Tuning a nanobody against the acyl carrier protein of Rhizobium radiobacter

The most distinctive residue of this site is a phenylalanine at the end of a helix, just before a short loop with backbone available for hydrogen bonds. The target is the acyl carrier protein of Rhizobium radiobacter, and the binder is a nanobody. All structures here are computed, and every verdict on binding comes from a prediction rather than a measurement.

Target sequence: MNTPDINGAIQNILVEHLYVECKPEDIGLSDSLRADLGVDSLGFVELKEQVEKTFGIVIPDSDFTPDNFATVETVAKLVTKKLGEN

Starting nanobody: QVQLVESGGGLVQTGGSLRLSCAASGRLDGVKRIGWFRQAPGKEREFVSSIVLNIDFTFYANSVKGRFTISRDNAKNTVYLQMNSLKAEDTAVYYCAAIELVPRRGGGYVETIYWGQGTQVTVSS

Predicted starting complex, target first:
């Protein structure tokens, strides 16, 4: 059982849907998605939509920011926040 | 399109346990999370726990961590809430909720939330 599955799910999205060229487990949680992994503007839109679909959350435009989408770690924190709302 | 039926509520003493069930039926393919909310008299409905179906990830409100456990039976489309070490402040109507994501024209999603009828949990000393 993989208890911290949020980080792993995001790493899998980056490899499987955004085609980051490495193994999911080799993506550092603090790696810059833009600078270190090469995610571009279309990639961030795809990432947002895949995260929404995977976790069953809605990320409004106000949360779709460079700070929230800087790293796996910051995306995971946003996911955790959205899972606890409502 | 989604029907939820809760069961398992009742009267229990402080320190006791109850297990709630939520049977889901209907058109479930867009449902991404199923969870539990509760509403005590005079208070707003609050989140208790949920399970993210795609990855079997469980999430809990801080007030119930370590005491409550959410689980599911995939074959029966049923979600359970095991409530242990119950306290008076756990007294509430407990609602099952199913969160469906509906694709929006132009991208993104809209949430639709389906609610069950609620089941009363009363914790007495």
């Amino acid at each position: 059982m993989n208890t911290p599955d949020i980080n792993g799910a995001i790493q899998n999205i980056l490899v499987e849907h955004l085609y980051v060229e490495c193994k999911p487990e080799d993506i550092g949680l603090s790696d810059s998605l833009r600078a270190d992994l090469g995610v571009d503007s279309l990639g961030f839109v795809e990432l947002k939509e895949q995260v929404e679909k995977t976790f069953g959350i809605v990320i409004p435009d106000s949360d779709f920011t460079p700070d929230n989408f800087a790293t796996v770690e910051t995306v995971a924190k946003l996911v955790t926040k959205k899972l606890g709302e409502n | 399109q989604v029907q939820l039926v809760e069961s398992g509520g009742g009267l229990v003493q402080t320190g006791g346990s109850l297990r709630l069930s939520c049977a889901a039926s209907g058109r479930l393919d867009g449902v991404k999370r199923i969870g539990w909310f509760r509403q005590a008299p005079g208070k707003e409905r609050e989140f208790v726990s949920s399970i993210v179906l795609n990855i079997d990830f469980t999430f809990y409100a801080n007030s119930v961590k370590g005491r409550f456990t959410i689980s599911r039976d995939n074959a029966k489309n049923t979600v359970y809430l095991q409530m242990n070490s119950l306290k008076a402040e756990d007294t509430a109507v407990y609602y099952c909720a199913a969160i469906e994501l509906v694709p929006r024209r132009g991208g993104g999603y809209v949430e639709t939330i389906y609610w069950g009828q609620g089941t009363q949990v009363t914790v007495s000393s």

Numbering runs sequentially along each chain, with no antibody scheme. The phenylalanine is target F55, and the loop is G56, I57 and V58. Nearby are helical residues E52, K53 and T54, and a second helical patch of T80, L83 and G84. Every replacement is in the nanobody, and each design is compared with the baseline, meaning the best design so far.

V52S, applied to the starting nanobody, yields a much looser predicted binder. The valine, in CDR2, rests against target F55, and with serine the model cannot place the nanobody reliably. The likely cost in this setting is the lost hydrocarbon surface against the ring.

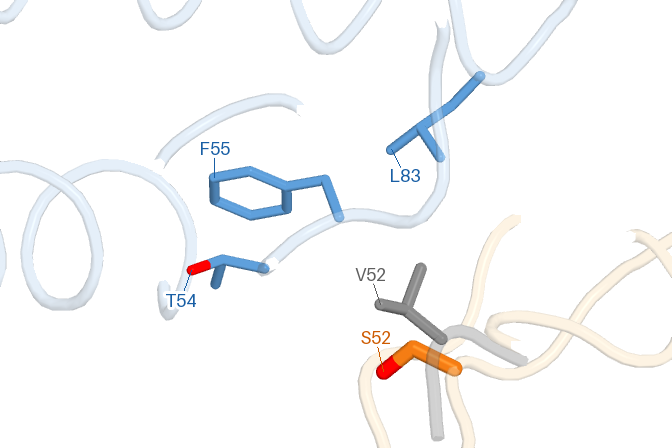
V52S laid onto the earlier pose near target T54, F55 and L83, with the old side chain gray, the new one orange and target residues blue. Dashes in these pictures mark polar contacts in a single prediction; the text goes by what most predictions agree on, which may be fewer bonds.

Variant Y109K gives a large loss of predicted affinity. This CDR3 tyrosine lies against target E52 and K53, where a flat ring can cover the aliphatic stems of charged side chains. Lysine leaves the binding mode uncertain, perhaps because it lacks that broad face and brings a positive charge near K53.

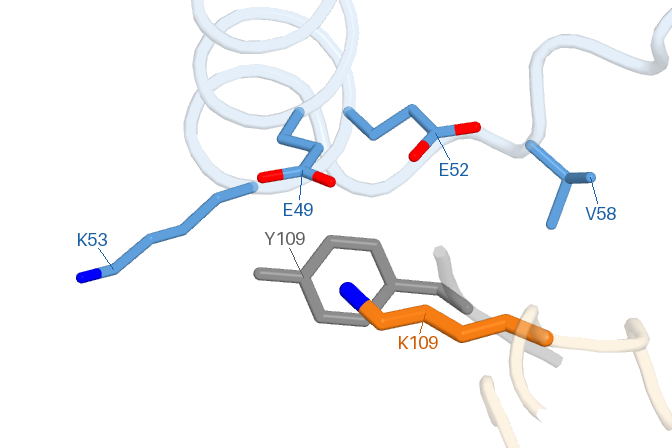
Y109K with target E49, E52, K53 and V58.

With V52E, the modelled association seems to deteriorate sharply. The valine's contact with target F55 gives way to no dependable arrangement at all. A carboxylate is expensive to strip of water, and an aromatic ring probably offers little in return.

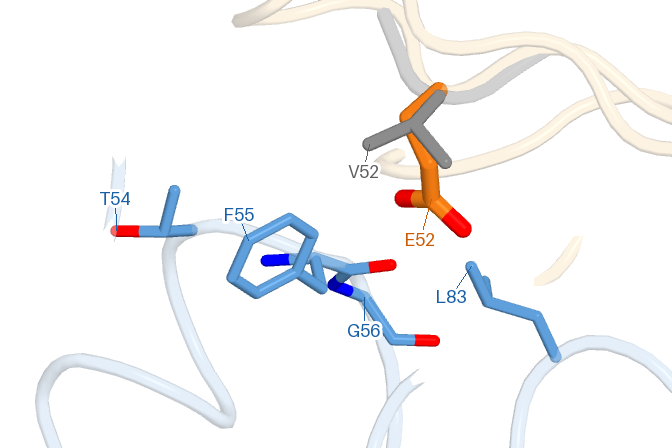
V52E laid onto the earlier pose, with target T54, F55, G56 and L83.

V52P yields a looser predicted binder too, though the drop is smaller than with serine or glutamate. Again the docking is uncertain. Proline may keep some nonpolar character beside target F55 while restricting the CDR2 backbone.

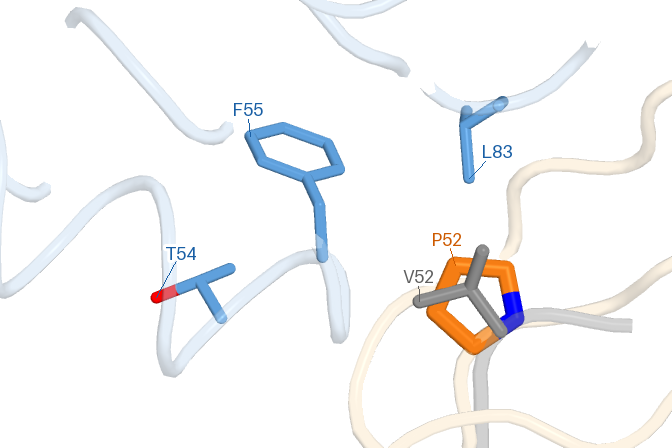
V52P with target T54, F55 and L83.

Variant R33K brings a large predicted loss. The CDR1 arginine hydrogen bonds to the backbone of target G56 and leans on G56 and L83, whereas the lysine version finds no settled position. Since the charge is unchanged, the reach and flat, multi-donor shape of the guanidinium are probably what count.

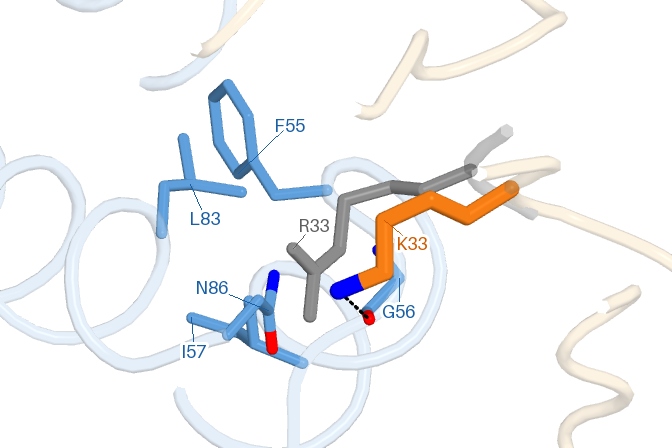
R33K with target F55, G56, I57, L83 and N86.

With F59E, the computed association seems to deteriorate. The CDR2 phenylalanine covers target T80, L83 and G84, and glutamate leaves no trustworthy complex. That uncharged patch presumably suits a ring better than an acid. The starting nanobody is still the baseline.

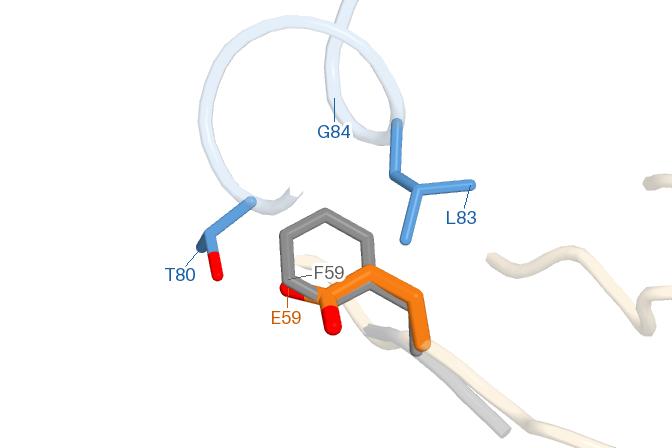
F59E with target T80, L83 and G84.

N54A yields a tighter predicted binder and becomes the baseline. The CDR2 asparagine donates a hydrogen bond to the backbone of target K53, while alanine only grazes T54. The contacts don't explain the gain, although a smaller side chain might let the loop settle more comfortably.

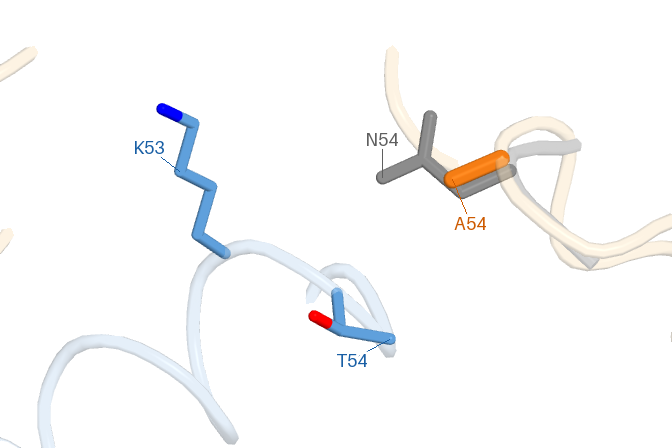
N54A with target K53 and T54.

Variant V52S, now made on top of N54A, gives a predicted affinity gain and is carried forward. Like valine, serine sits against target F55, but it adds a hydrogen bond to that residue's backbone. Binder A54 now packs against target T54 and binder F57 reaches F55, while binder R33 gives up its packing against F55 and G56. This same replacement fares badly beside N54, so I infer that alanine lets CDR2 sit where the hydroxyl finds a partner. A verdict on one replacement can depend on its neighbors.

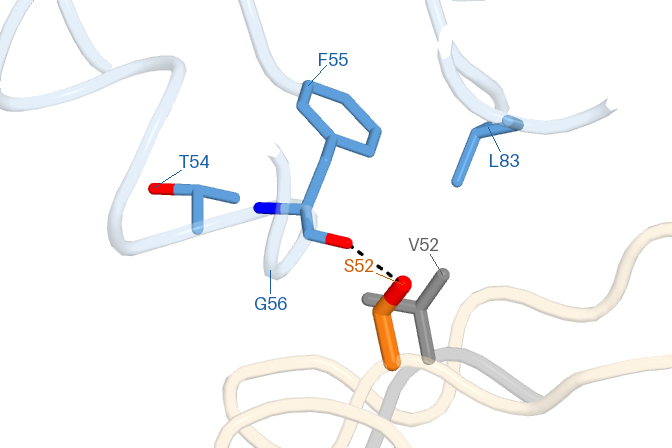
V52S with target T54, F55, G56 and L83.

With F59N, the modelled association seems to deteriorate badly. The ring's contacts with target T80, L83 and G84 are replaced by an unresolved interface. Asparagine is neutral, so charge is unlikely to be the whole problem here, and nonpolar bulk probably matters.

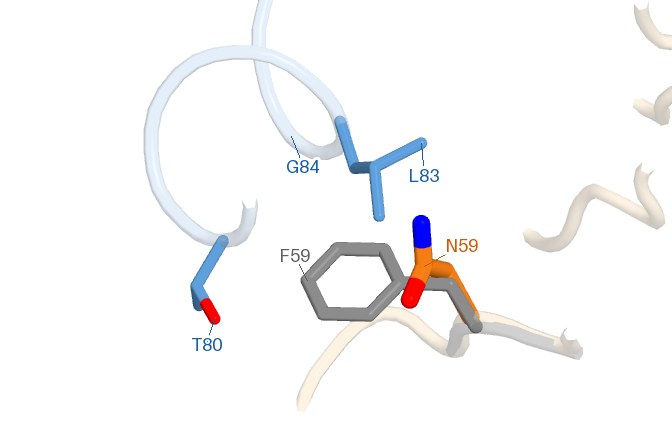
F59N laid onto the earlier pose, with target T80, L83 and G84.

I55N yields a far looser predicted binder. In the baseline this CDR2 isoleucine nestles against target T54, and with asparagine no convincing complex forms. A polar amide is presumably a poor stand-in for a branched hydrocarbon at this helix end.

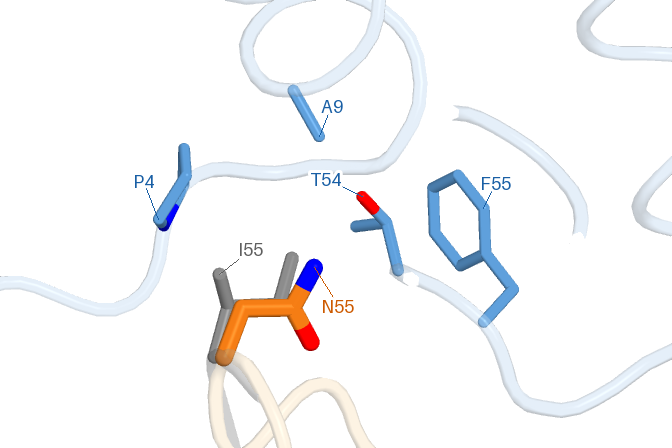
I55N laid onto the earlier pose, with target P4, A9, T54 and F55.

Variant F59Y shows a large predicted loss, even though it only adds a hydroxyl. The model can no longer seat the nanobody with any certainty. The ring's spot against target T80, L83 and G84 may have neither room nor a partner for a polar tip.

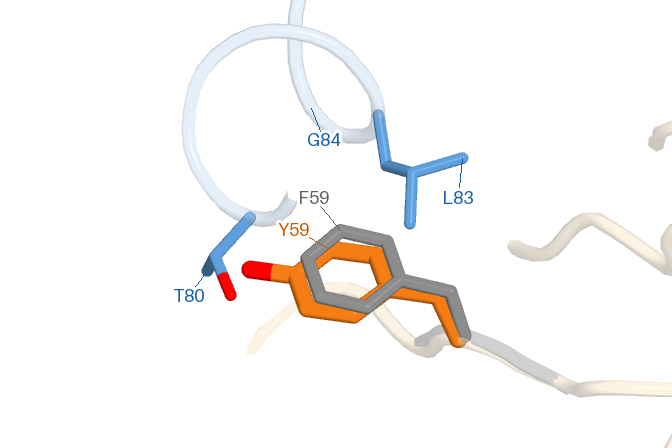
F59Y laid onto the earlier pose, with target T80, L83 and G84.

With D56G, the computed association seems to fall off steeply. This CDR2 aspartate only brushes target T3, yet glycine leaves the placement in doubt. So faint a contact doesn't account for that, and the aspartate may instead help hold the loop's shape.

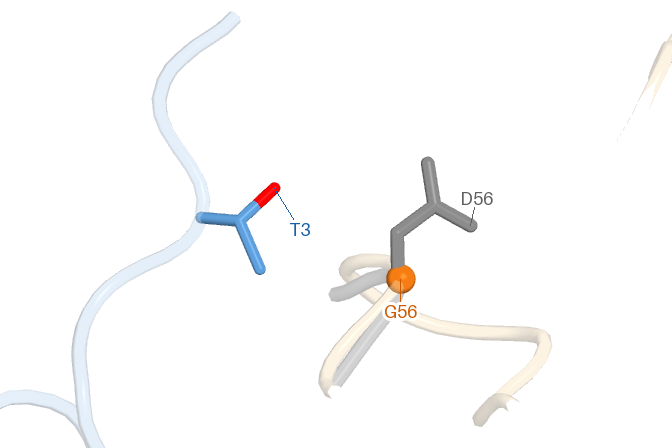
D56G laid onto the earlier pose, with target T3.

R33F yields a much looser predicted binder. The baseline arginine bonds to the backbone of target G56 and rests on L83, and the phenylalanine version has no reliable pose. A ring offers a flat surface but no hydrogen bond donor. Together with the lysine result, this suggests the site wants both shape and donors.

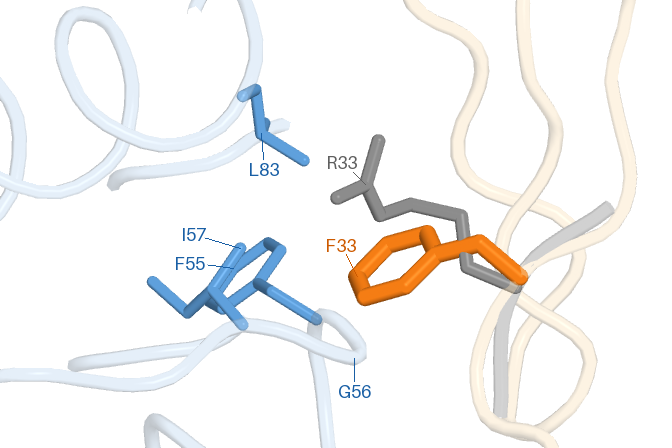
R33F laid onto the earlier pose, with target F55, G56, I57 and L83.

Variant D56N+L101V gives a large predicted loss, with no well-defined complex. Binder D56 has only its marginal contact with target T3, while L101 in CDR3 fits against target E52, G56 and I57. Valine may be too short, or the aspartate's charge may matter, but this design cannot separate the two.

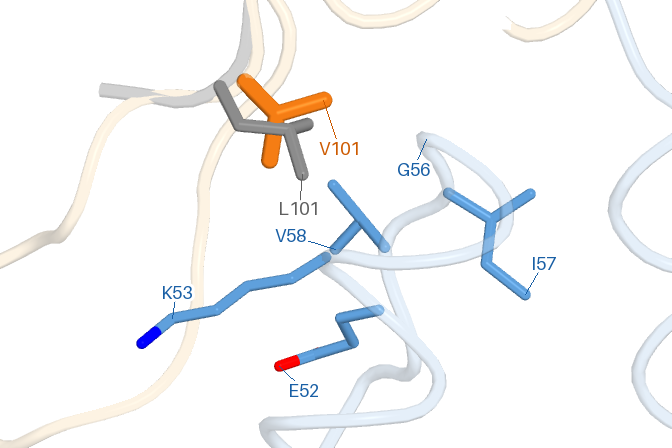
L101V with target E52, K53, G56, I57 and V58.

With G108L, the modelled association seems to deteriorate. The CDR3 glycine just skims target E49, and leucine makes similarly slight contact with K48 and D61. It gains no real packing among these charged residues and may cost the loop useful flexibility.

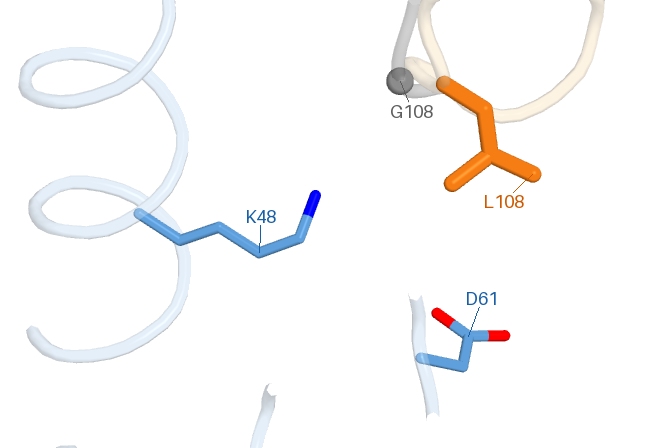
G108L with target K48 and D61.

K32Q+V110E yields a tighter predicted binder and is the new baseline. Position 32 in CDR1 stays at the fringe of target K53 and G56, and position 110 in CDR3 at the fringe of V58. The differences appear elsewhere: binder R33 packs against G56 again, framework R45 makes a backbone hydrogen bond to target N86, and framework F47 meets target G84. The nanobody may have shifted a little, but neither replacement can be credited alone.

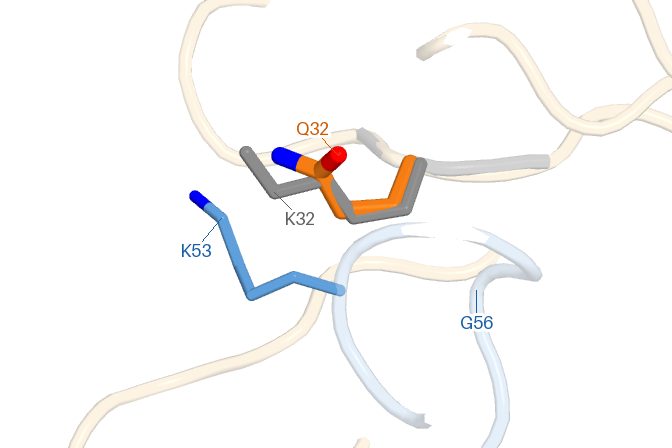
K32Q with target K53 and G56.

Variant E111N gives a predicted gain and is kept. Glutamate and asparagine both lie against target V58 from CDR3. Binder R33 gains a hydrogen bond to the backbone of target L83, while a backbone hydrogen bond between binder F47 and target N86 disappears. A shorter, neutral side chain plausibly sits more easily beside a valine on this acidic protein.

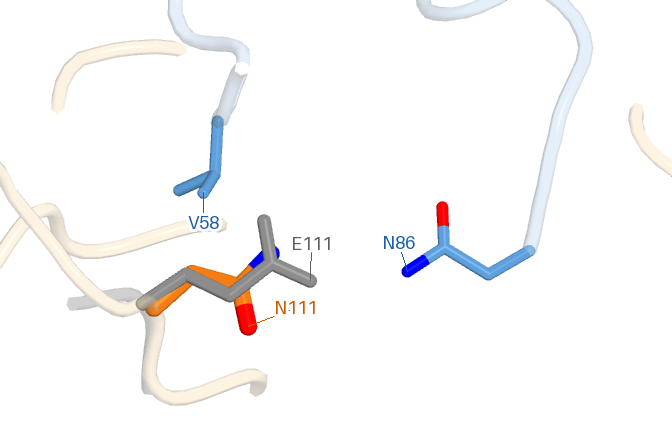
E111N with target V58 and N86.

With R33K+F59V, the computed association seems to deteriorate greatly, and the complex is no longer placed with confidence. The baseline arginine bonds to and packs against both target G56 and L83, and the phenylalanine covers T80 and L83. R33K is already costly alone in the starting nanobody, so this says little about valine itself.

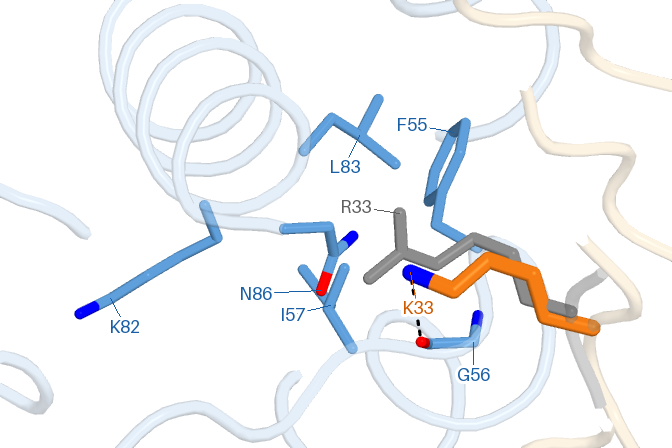
R33K with target F55, G56, I57, K82, L83 and N86.

The best design overall carries K32Q+V52S+N54A+V110E+E111N. Its predicted binding is far better than that of the starting nanobody, and its interface is modelled with confidence.

Final nanobody: QVQLVESGGGLVQTGGSLRLSCAASGRLDGVQRIGWFRQAPGKEREFVSSISLAIDFTFYANSVKGRFTISRDNAKNTVYLQMNSLKAEDTAVYYCAAIELVPRRGGGYENTIYWGQGTQVTVSS

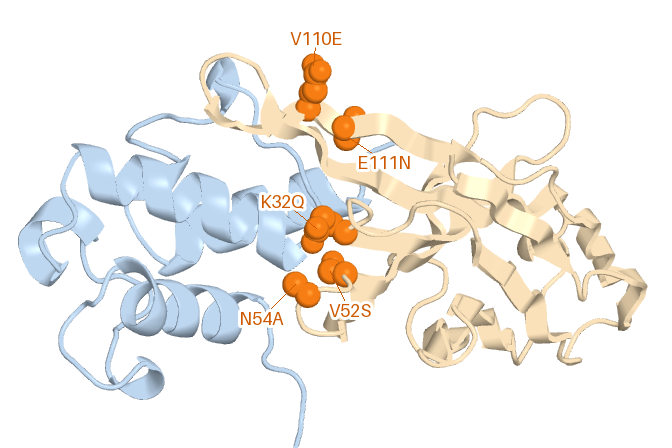
The whole final complex, with the target pale blue, the binder pale orange and the side chains that differ from the start as orange spheres.

What the predictions favor against this target is a mix of backbone hydrogen bonds and snug nonpolar cover. Arginine at binder position 33 bridges the backbones of target G56 and L83. Phenylalanine at 59 covers target T80 and L83, isoleucine at 55 rests on T54, and tyrosine at 109 lies over E52 and K53. Beside target F55, the favored pair is alanine at binder 54 with serine at 52, the serine helping only once the alanine is present. Against target V58, neutral asparagine at 111 is preferred to glutamate.

The final model also has binder F57 spanning the target's N-terminal residues, F55 and L83, binder L101 against target E52 and G56, and a salt bridge from binder R104 to target D61, though none is tested alone. The predictions argue against lysine or phenylalanine at binder 33, glutamate or proline at 52 in the starting loop, polar groups at 55 or 59 (even tyrosine's hydroxyl at 59), and lysine at 109. They also favor keeping binder D56 and G108, which hardly touch the target but may shape the loops that do.